A phenylalanine, its ring offered from a helix, was the landmark of the site on this target, a bacterial acetyltransferase. The binder was a 76-residue minibinder that met it with two helices. All structures and outcomes described here were computed, and none was measured.

The target sequence was: MLLHDKQTDSLVEILDLQSLFNPVQNTVKGSSQAGQEEQSPKEFAKDSLNFPSGENLPRCWIDANYRKAH

The starting design was: SKLRRIRRRLYGMAKRELAQTKIIKQQYRQFRDDLDKNGDLGDPKVQKQLQLYEDIIASAQKTIKILEAMIEILKN

Co-folded model of the target and the binder:
């Protein structure tokens, strides 16, 4: 899955979809597509990622308590 | 051409991710069904966890539909 990294304005290939969907994890393993060479896998903060369309990630992937009343 | 190679790579990625997302959806359905069967349904924490599973299942289904549409576009 290709997501957008807001910090670098670049695409990231997600390498672990299980971690992406699981709200217990604040990071996900990915490979940046910045530059001509594929980068080594690293952990990306989910808060720094969105869909290439600009849509935010589902809150249930990021925060297990997203339905708390405000 | 470069365009055909990129399209083929994206098609392969979408198909792999579709399979993985279907597995993830089924795993969270199993977690929900187990909790519904075994959990104390009067406990607000259990109800909150059930809702979280439902939301993850729904998001996985939406992702499946998006990937299916992408695969259809990239097929040609």
């Amino acid at each position: 899955m290709l997501l957008h990294d807001k910090q670098t304005d670049s695409l990231v290939e997600i390498l672990d979809l299980q971690s992406l969907f699981n709200p217990v994890q604040n990071t996900v393993k990915g490979s940046s597509q910045a530059g001509q060479e594929e980068q080594s896998p690293k952990e990306f903060a989910k808060d720094s990622l969105n869909f290439p369309s600009g849509e935010n990630l589902p809150r249930c992937w990021i925060d297990a308590n997203y339905r708390k009343a405000h | 051409s470069k365009l055909r190679r990129i399209r083929r790579r994206l098609y392969g990625m979408a198909k792999r991710e579709l399979a993985q997302t279907k597995i993830i959806k089924q795993q969270y359905r199993q977690f929900r069904d187990d909790l519904d069967k075994n959990g104390d349904l009067g406990d607000p924490k259990v109800q909150k966890q059930l809702q979280l599973y439902e939301d993850i299942i729904a998001s996985a289904q939406k992702t499946i539909k998006i990937l299916e549409a992408m695969i259809e576009i990239l097929k040609n």

At the start, the target's ring, F21, touched the binder's I24, A60 and T63. The binder's first helix ran past the target's M1, E13, L17 and Q18, while its second lay against the target's P23, C60, W61, Y66 and R67. Each trial mutated the running best and was compared with it.

Trial 1 made the mutation I56L and ranked far worse. In the second helix, I56 had rested against the target's P23 and C60; with leucine, the binder could not be placed reliably. The two side chains are isomers that branch at different carbons, so shape probably mattered here as well as hydrophobicity.

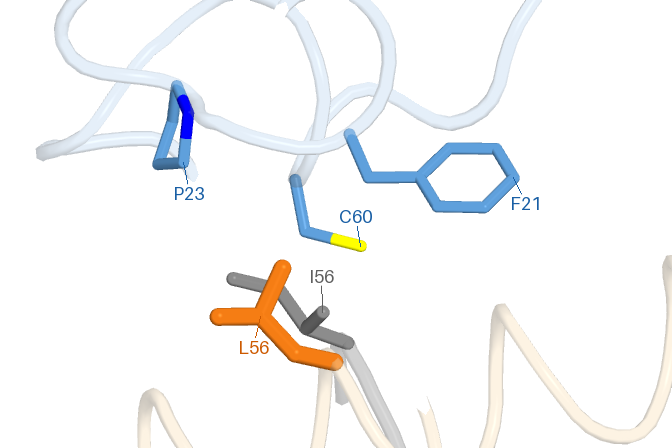
I56L is shown with the target's F21, P23 and C60, with the old side chain gray, the new one orange and target residues blue. Each close-up shows one of several predicted models, with close polar atoms joined by dashes; only those that persist from model to model count as bonds in the text.

Trial 2 combined T21V, A60L and T63V, and ranked better. In the first helix, T21 had only grazed the target's L17 and F21, whereas valine settled against F21. In the second, L60 kept alanine's contact with that ring, and position 63 shifted from the target's F21 to W61. Trading hydroxyls for methyls and enlarging an alanine plausibly suited this aromatic surface, though no single mutation could be credited. All three were carried forward.

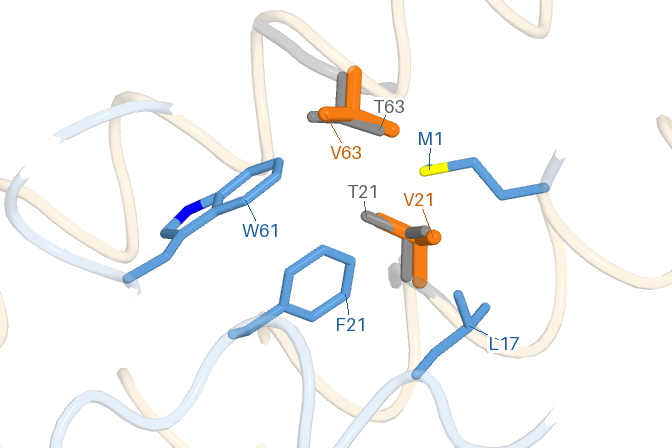
T63V and T21V are shown with the target's M1, L17, F21 and W61.

With I56A, trial 3 ranked far worse, and the prediction gave no dependable complex. A lone methyl group presumably could not fill the space that isoleucine had occupied against the target's P23 and C60.

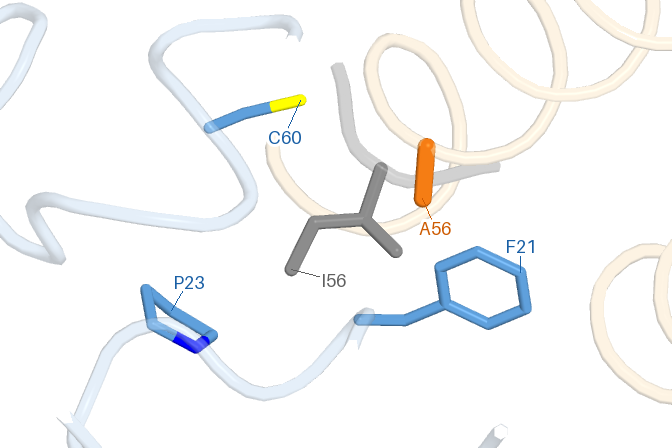
I56A appears beside the target's F21, P23 and C60.

Trial 4 paired E17F with Q51M and ranked worse. In the first helix, E17 had hydrogen-bonded to the backbone of the target's M1 and touched both M1 and L17. Phenylalanine, with no polar group to offer, kept only nonpolar contact with M1. In the second helix, Q51 had made a backbone hydrogen bond with the target's Y66 and leaned on R67, but methionine merely brushed them. Either loss could have contributed.

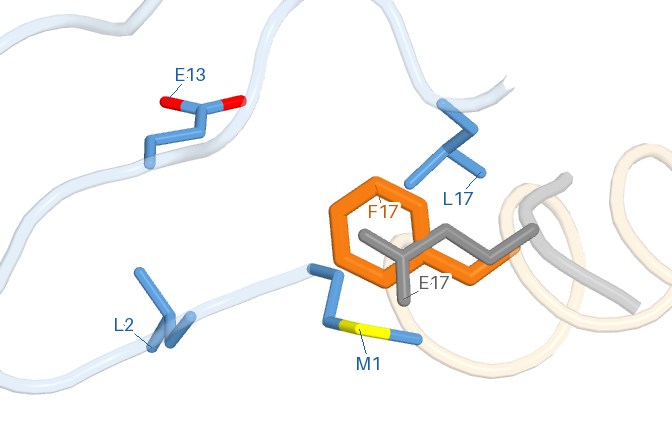
E17F is drawn with the target's M1, L2, E13 and L17.

Y28F, L52I and I56M together ranked worse in trial 5. Position 28 lost its faint contact with the target's F21 and N22. L52 had nestled among the target's P23, C60, A64 and Y66, whereas isoleucine reached only Y66 and R67. M56 touched the target's F21, C60 and W61 but left P23. The binder's K48 gained contact with R67, and its Q27 lost a hydrogen bond to the target's Q18. Both contacts with the proline's nonpolar ring had gone, a possible cause of the decline.

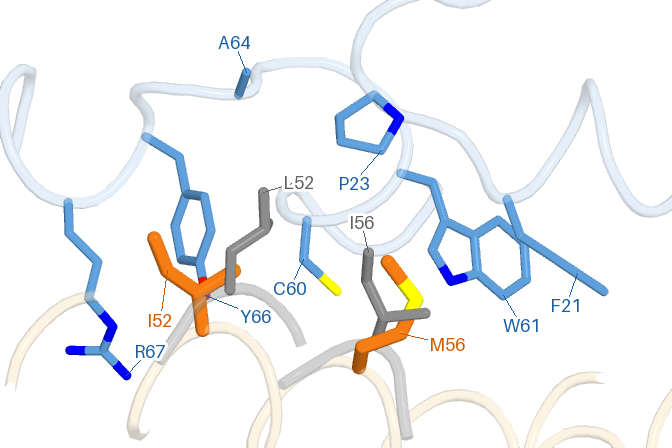
L52I and I56M are shown among the target's F21, P23, C60, W61, A64, Y66 and R67.

Trial 6 introduced Q27E, D55E and S59A, and ranked far worse, with no trustworthy placement of the binder. Each original residue had made a hydrogen bond to the target: Q27 to Q18, D55 to Y66 and S59 to W61. D55 had also formed a salt bridge with the target's R67. Glutamate preserved that charge but held it farther out, and alanine removed the serine hydroxyl. Their separate effects could not be told apart.

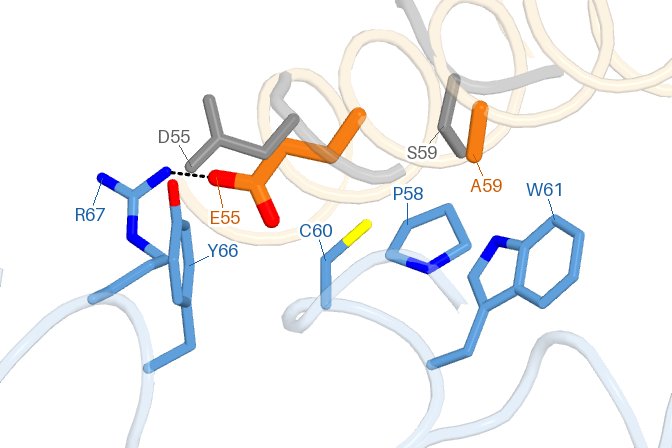
D55E and S59A appear with the target's P58, C60, W61, Y66 and R67.

The mutations of trial 7, R9Q, S59A and L60K, ranked far worse and left the binding geometry unresolved. Glutamine could not reproduce the salt bridge from R9 to the target's E13, nor alanine the hydrogen bond to W61. Lysine brought a charge where leucine had covered the target's F21, which would be costly if the charge were buried.

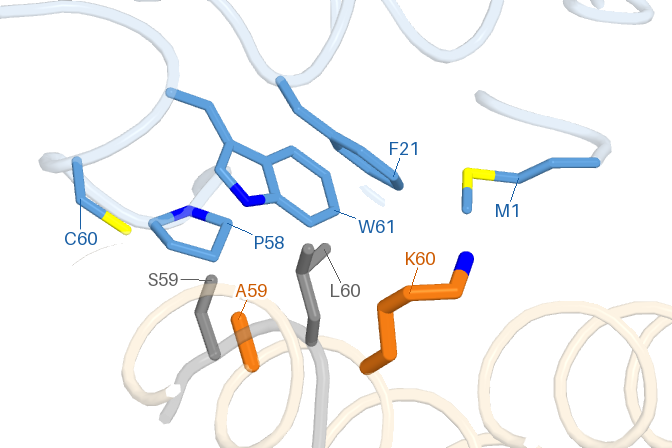
S59A and L60K are drawn with the target's M1, F21, P58, C60 and W61.

Trial 8 tested M13F with I24S and ranked far worse. Position 13 made only glancing contact before and after. I24, however, had spanned the target's L17, Q18 and F21 from the first helix, and serine reached only F21. Although the binder's L60 gained contact with the target's W61, lost nonpolar coverage at position 24 seemed the likelier explanation.

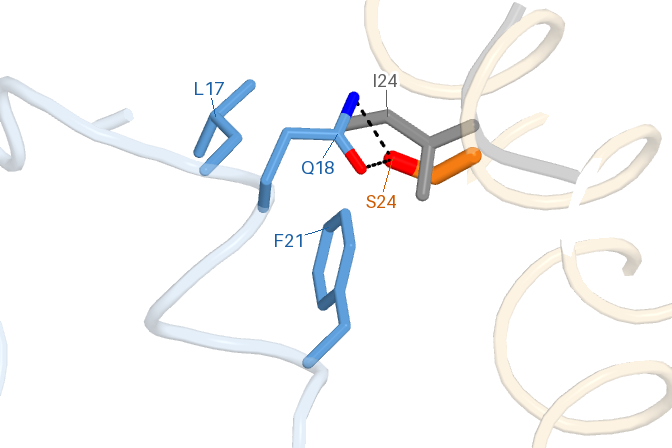
I24S is shown against the target's L17, Q18 and F21.

Q27R, S59G and V63G ranked far worse in trial 9, which yielded no credible docked structure. Arginine replaced the partner of the target's Q18, and the glycines removed side chains that had met the target's P58 and W61. Because glycine favors flexibility, the second helix may also have been destabilized.

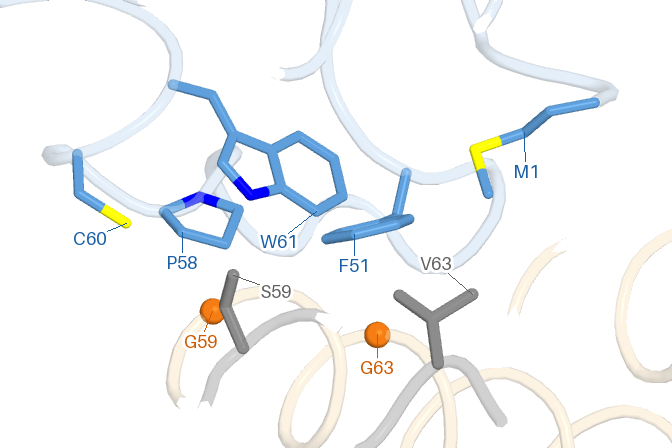
S59G and V63G appear with the target's M1, F51, P58, C60 and W61.

Trial 10 brought together E17A, D55V and I56L; it ranked far worse, and the binder's position was uncertain. The first two mutations removed the carboxylates that had engaged the target's M1 backbone, Y66 and R67. Since I56L alone had disrupted the starting design, this trial said little about either.

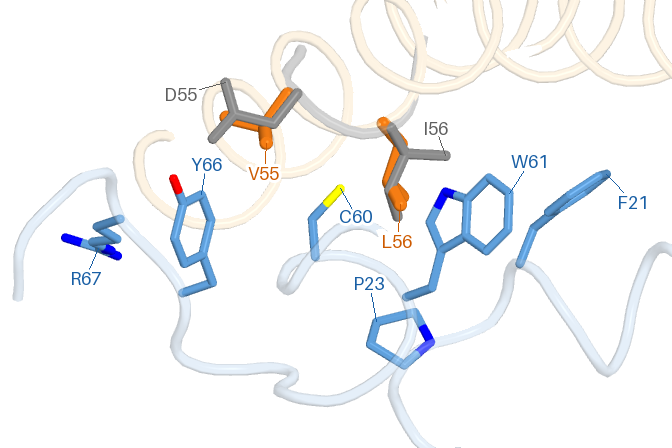
D55V and I56L are drawn with the target's F21, P23, C60, W61, Y66 and R67.

In trial 11, K48S and M70E ranked better. Both lay in the second helix. K48 had by then only skimmed the target's H70, and neither S48 nor either residue at binder position 70 made lasting contact. The binder's L52 even lost its contact with the target's Y66. The contacts did not explain the gain, but both mutations were kept.

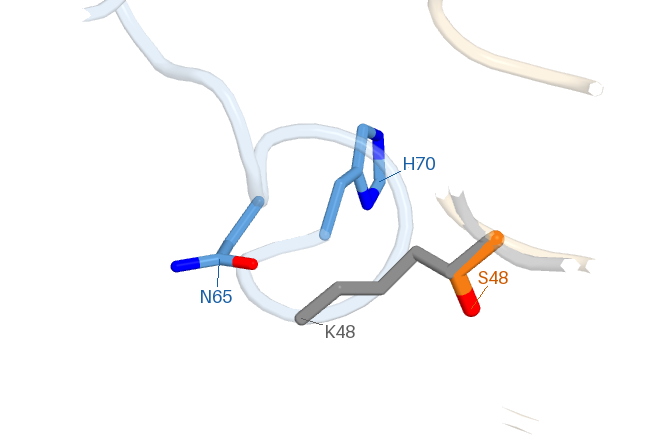
K48S is shown near the target's N65 and H70.

Trial 12 made the single mutation E17D and ranked better. Aspartate retained the hydrogen bond to the target's M1 backbone and the contact with M1, while restoring contact with the target's L17. One turn away, the binder's M13 now lay against the target's M1, L2 and E13. The shorter acid may have let the first helix sit more snugly. D17 joined the running best.

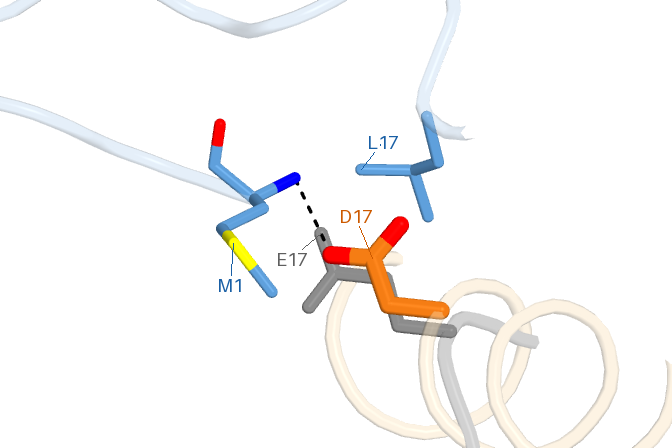
E17D appears beside the target's M1 and L17.

Q20K, I24L and S59Q, the mutations of trial 13, ranked far worse, with no reliable arrangement of the two chains. Q20 had touched the target's L17, and I24 its L17, Q18 and F21. S59 had fitted beside the target's P58 and W61, where a longer glutamine may have been unable to recreate the hydrogen bond. The cause was not isolated.

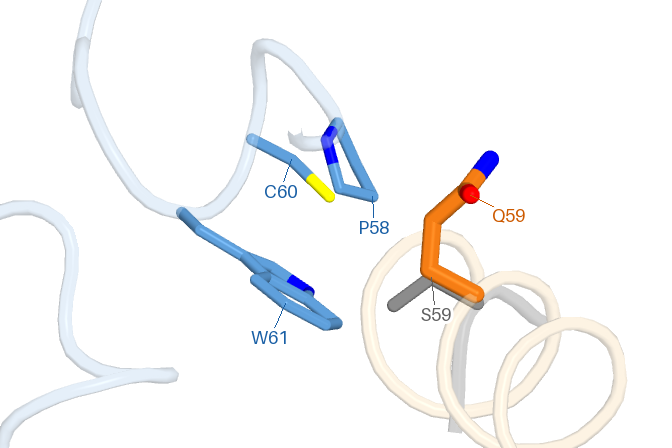
S59Q is drawn with the target's P58, C60 and W61.

Trial 14 installed two histidines, I24H and S59H, and ranked far worse. H24 still met the target's Q18 and F21 but lost L17, and the hydrogen bond from the binder's Q27 to Q18 disappeared. H59 touched the target's P58, C60 and W61 without hydrogen-bonding to W61. Bulky polar rings apparently made a poor substitute at one or both positions.

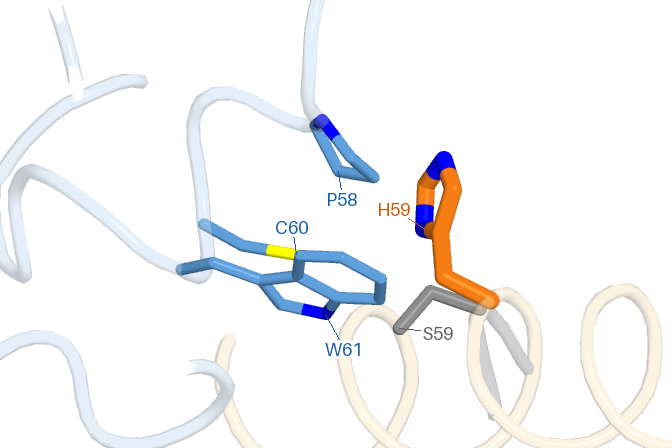
S59H is shown with the target's P58, C60 and W61.

With R9K and L52Y, trial 15 ranked worse. R9 had formed salt bridges with the target's E13 and E38 and a hydrogen bond to Q33; lysine, despite its like charge, sustained none of them. Y52 kept the target's P23 but lost C60 and A64. The binder's D55 also lost the target's C60, and I56 moved from P23 and C60 to F21, suggesting that the larger ring had displaced its neighbors.

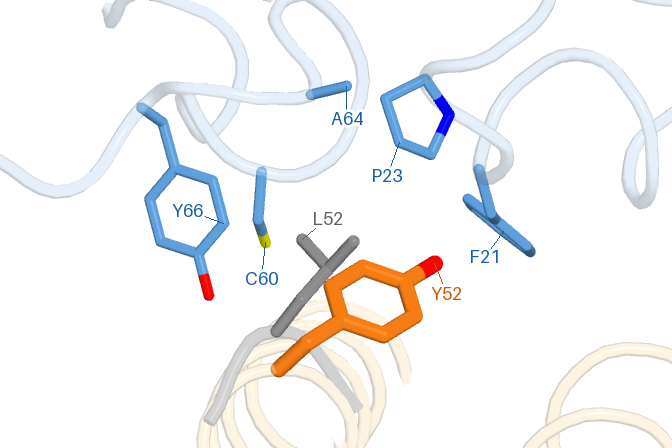
L52Y appears among the target's F21, P23, C60, A64 and Y66.

Trial 16 combined R16E, D17E and L60W. It ranked far worse and produced no convincing bound structure. R16 had formed a salt bridge with the target's E13, so glutamate there set like charges together. Tryptophan may have crowded the target's F21. D17E undid an earlier gain, but E17 had been present in well-defined complexes, making the other two mutations likelier causes of the collapse.

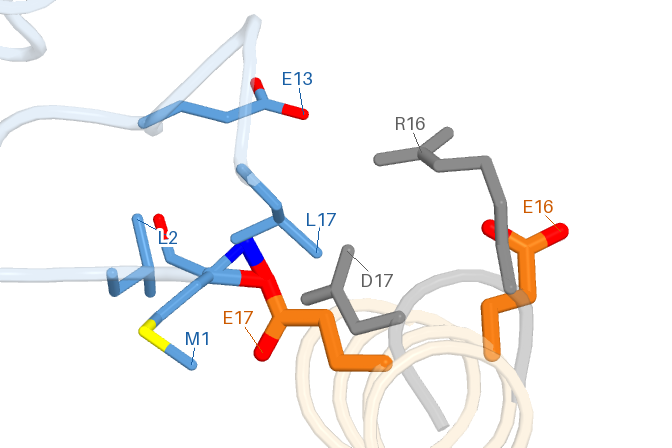
D17E and R16E are drawn with the target's M1, L2, E13 and L17.

I24L alone, in trial 17, ranked about the same and was not adopted. Leucine covered the target's L17, Q18 and F21 as isoleucine had, so this position seemed less particular about branching than position 56. The binder's Q27 lost its hydrogen bond to Q18 at no evident cost. The result also pointed to Q20K or S59Q as the main trouble in trial 13.

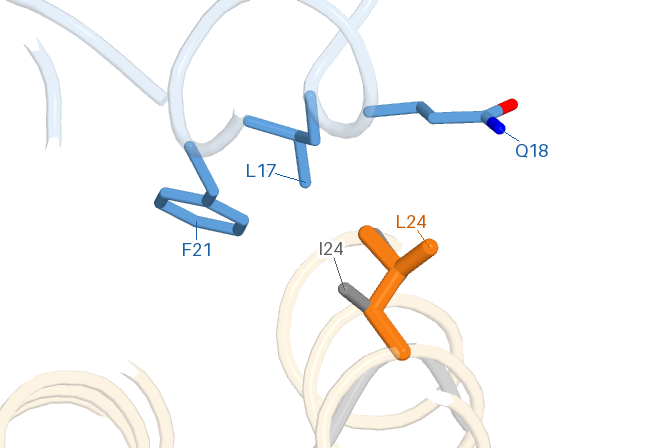
I24L is shown against the target's L17, Q18 and F21.

Trial 18 made R9Y, R29K and S59T, and the ranking was essentially unchanged, so the running best stood. Y9 replaced arginine's network with a hydrogen bond to the target's E13, and position 29 stayed clear of the target. T59 preserved serine's contacts with the target's P58 and W61, including the hydrogen bond. Among the replacements tried at position 59, only threonine kept a small hydroxyl side chain, and only its trial avoided a large decline.

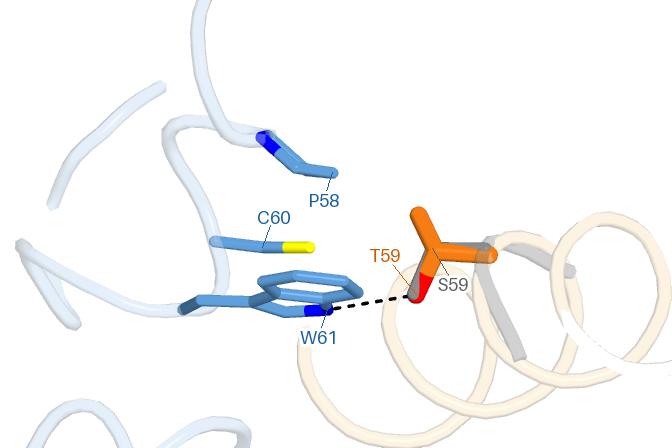
S59T appears with the target's P58, C60 and W61.

The overall best was the design from trial 12, carrying E17D, T21V, K48S, A60L, T63V and M70E. It ranked far better than the starting design, and its interface was predicted with confidence.

Its sequence was: SKLRRIRRRLYGMAKRDLAQVKIIKQQYRQFRDDLDKNGDLGDPKVQSQLQLYEDIIASLQKVIKILEAEIEILKN

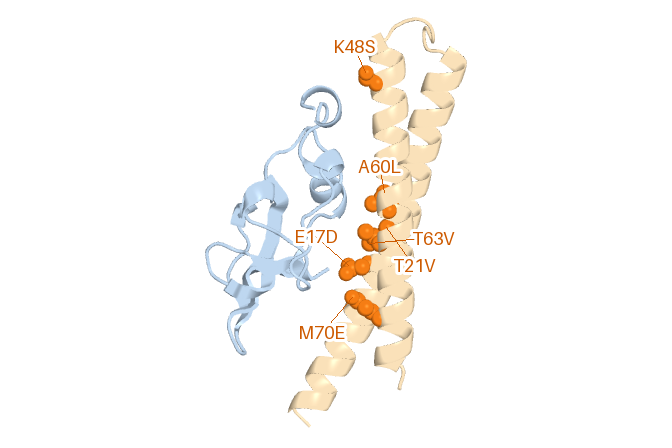
The whole final complex is shown with the target pale blue, the binder pale orange and the side chains that differ from the start as orange spheres.

Against this target, the predictions favored a nonpolar core with well-placed polar groups around it. The clearest requirement was isoleucine at binder position 56, against the target's P23 and C60, with L52 alongside it. Isoleucine or leucine served at position 24, over the target's L17, Q18 and F21. The binder's V21, L60 and V63, favored as a group, covered the target's F21 and W61.

Among the polar positions, the predictions preferred aspartate to glutamate at 17, for the target's M1 backbone, and appeared to favor serine or threonine at 59, for its W61. Binder D55, facing the target's Y66 and R67, and R16, facing its E13, seemed worth keeping, although neither was tested alone. Position 9 accepted arginine or tyrosine, each able to engage the target's E13. The changes to avoid were shrinking or reshaping I56 and, on the evidence of combined mutations, altering L52, making position 24 polar, putting charge or a large ring at 60, and losing the small hydroxyl side chain at 59.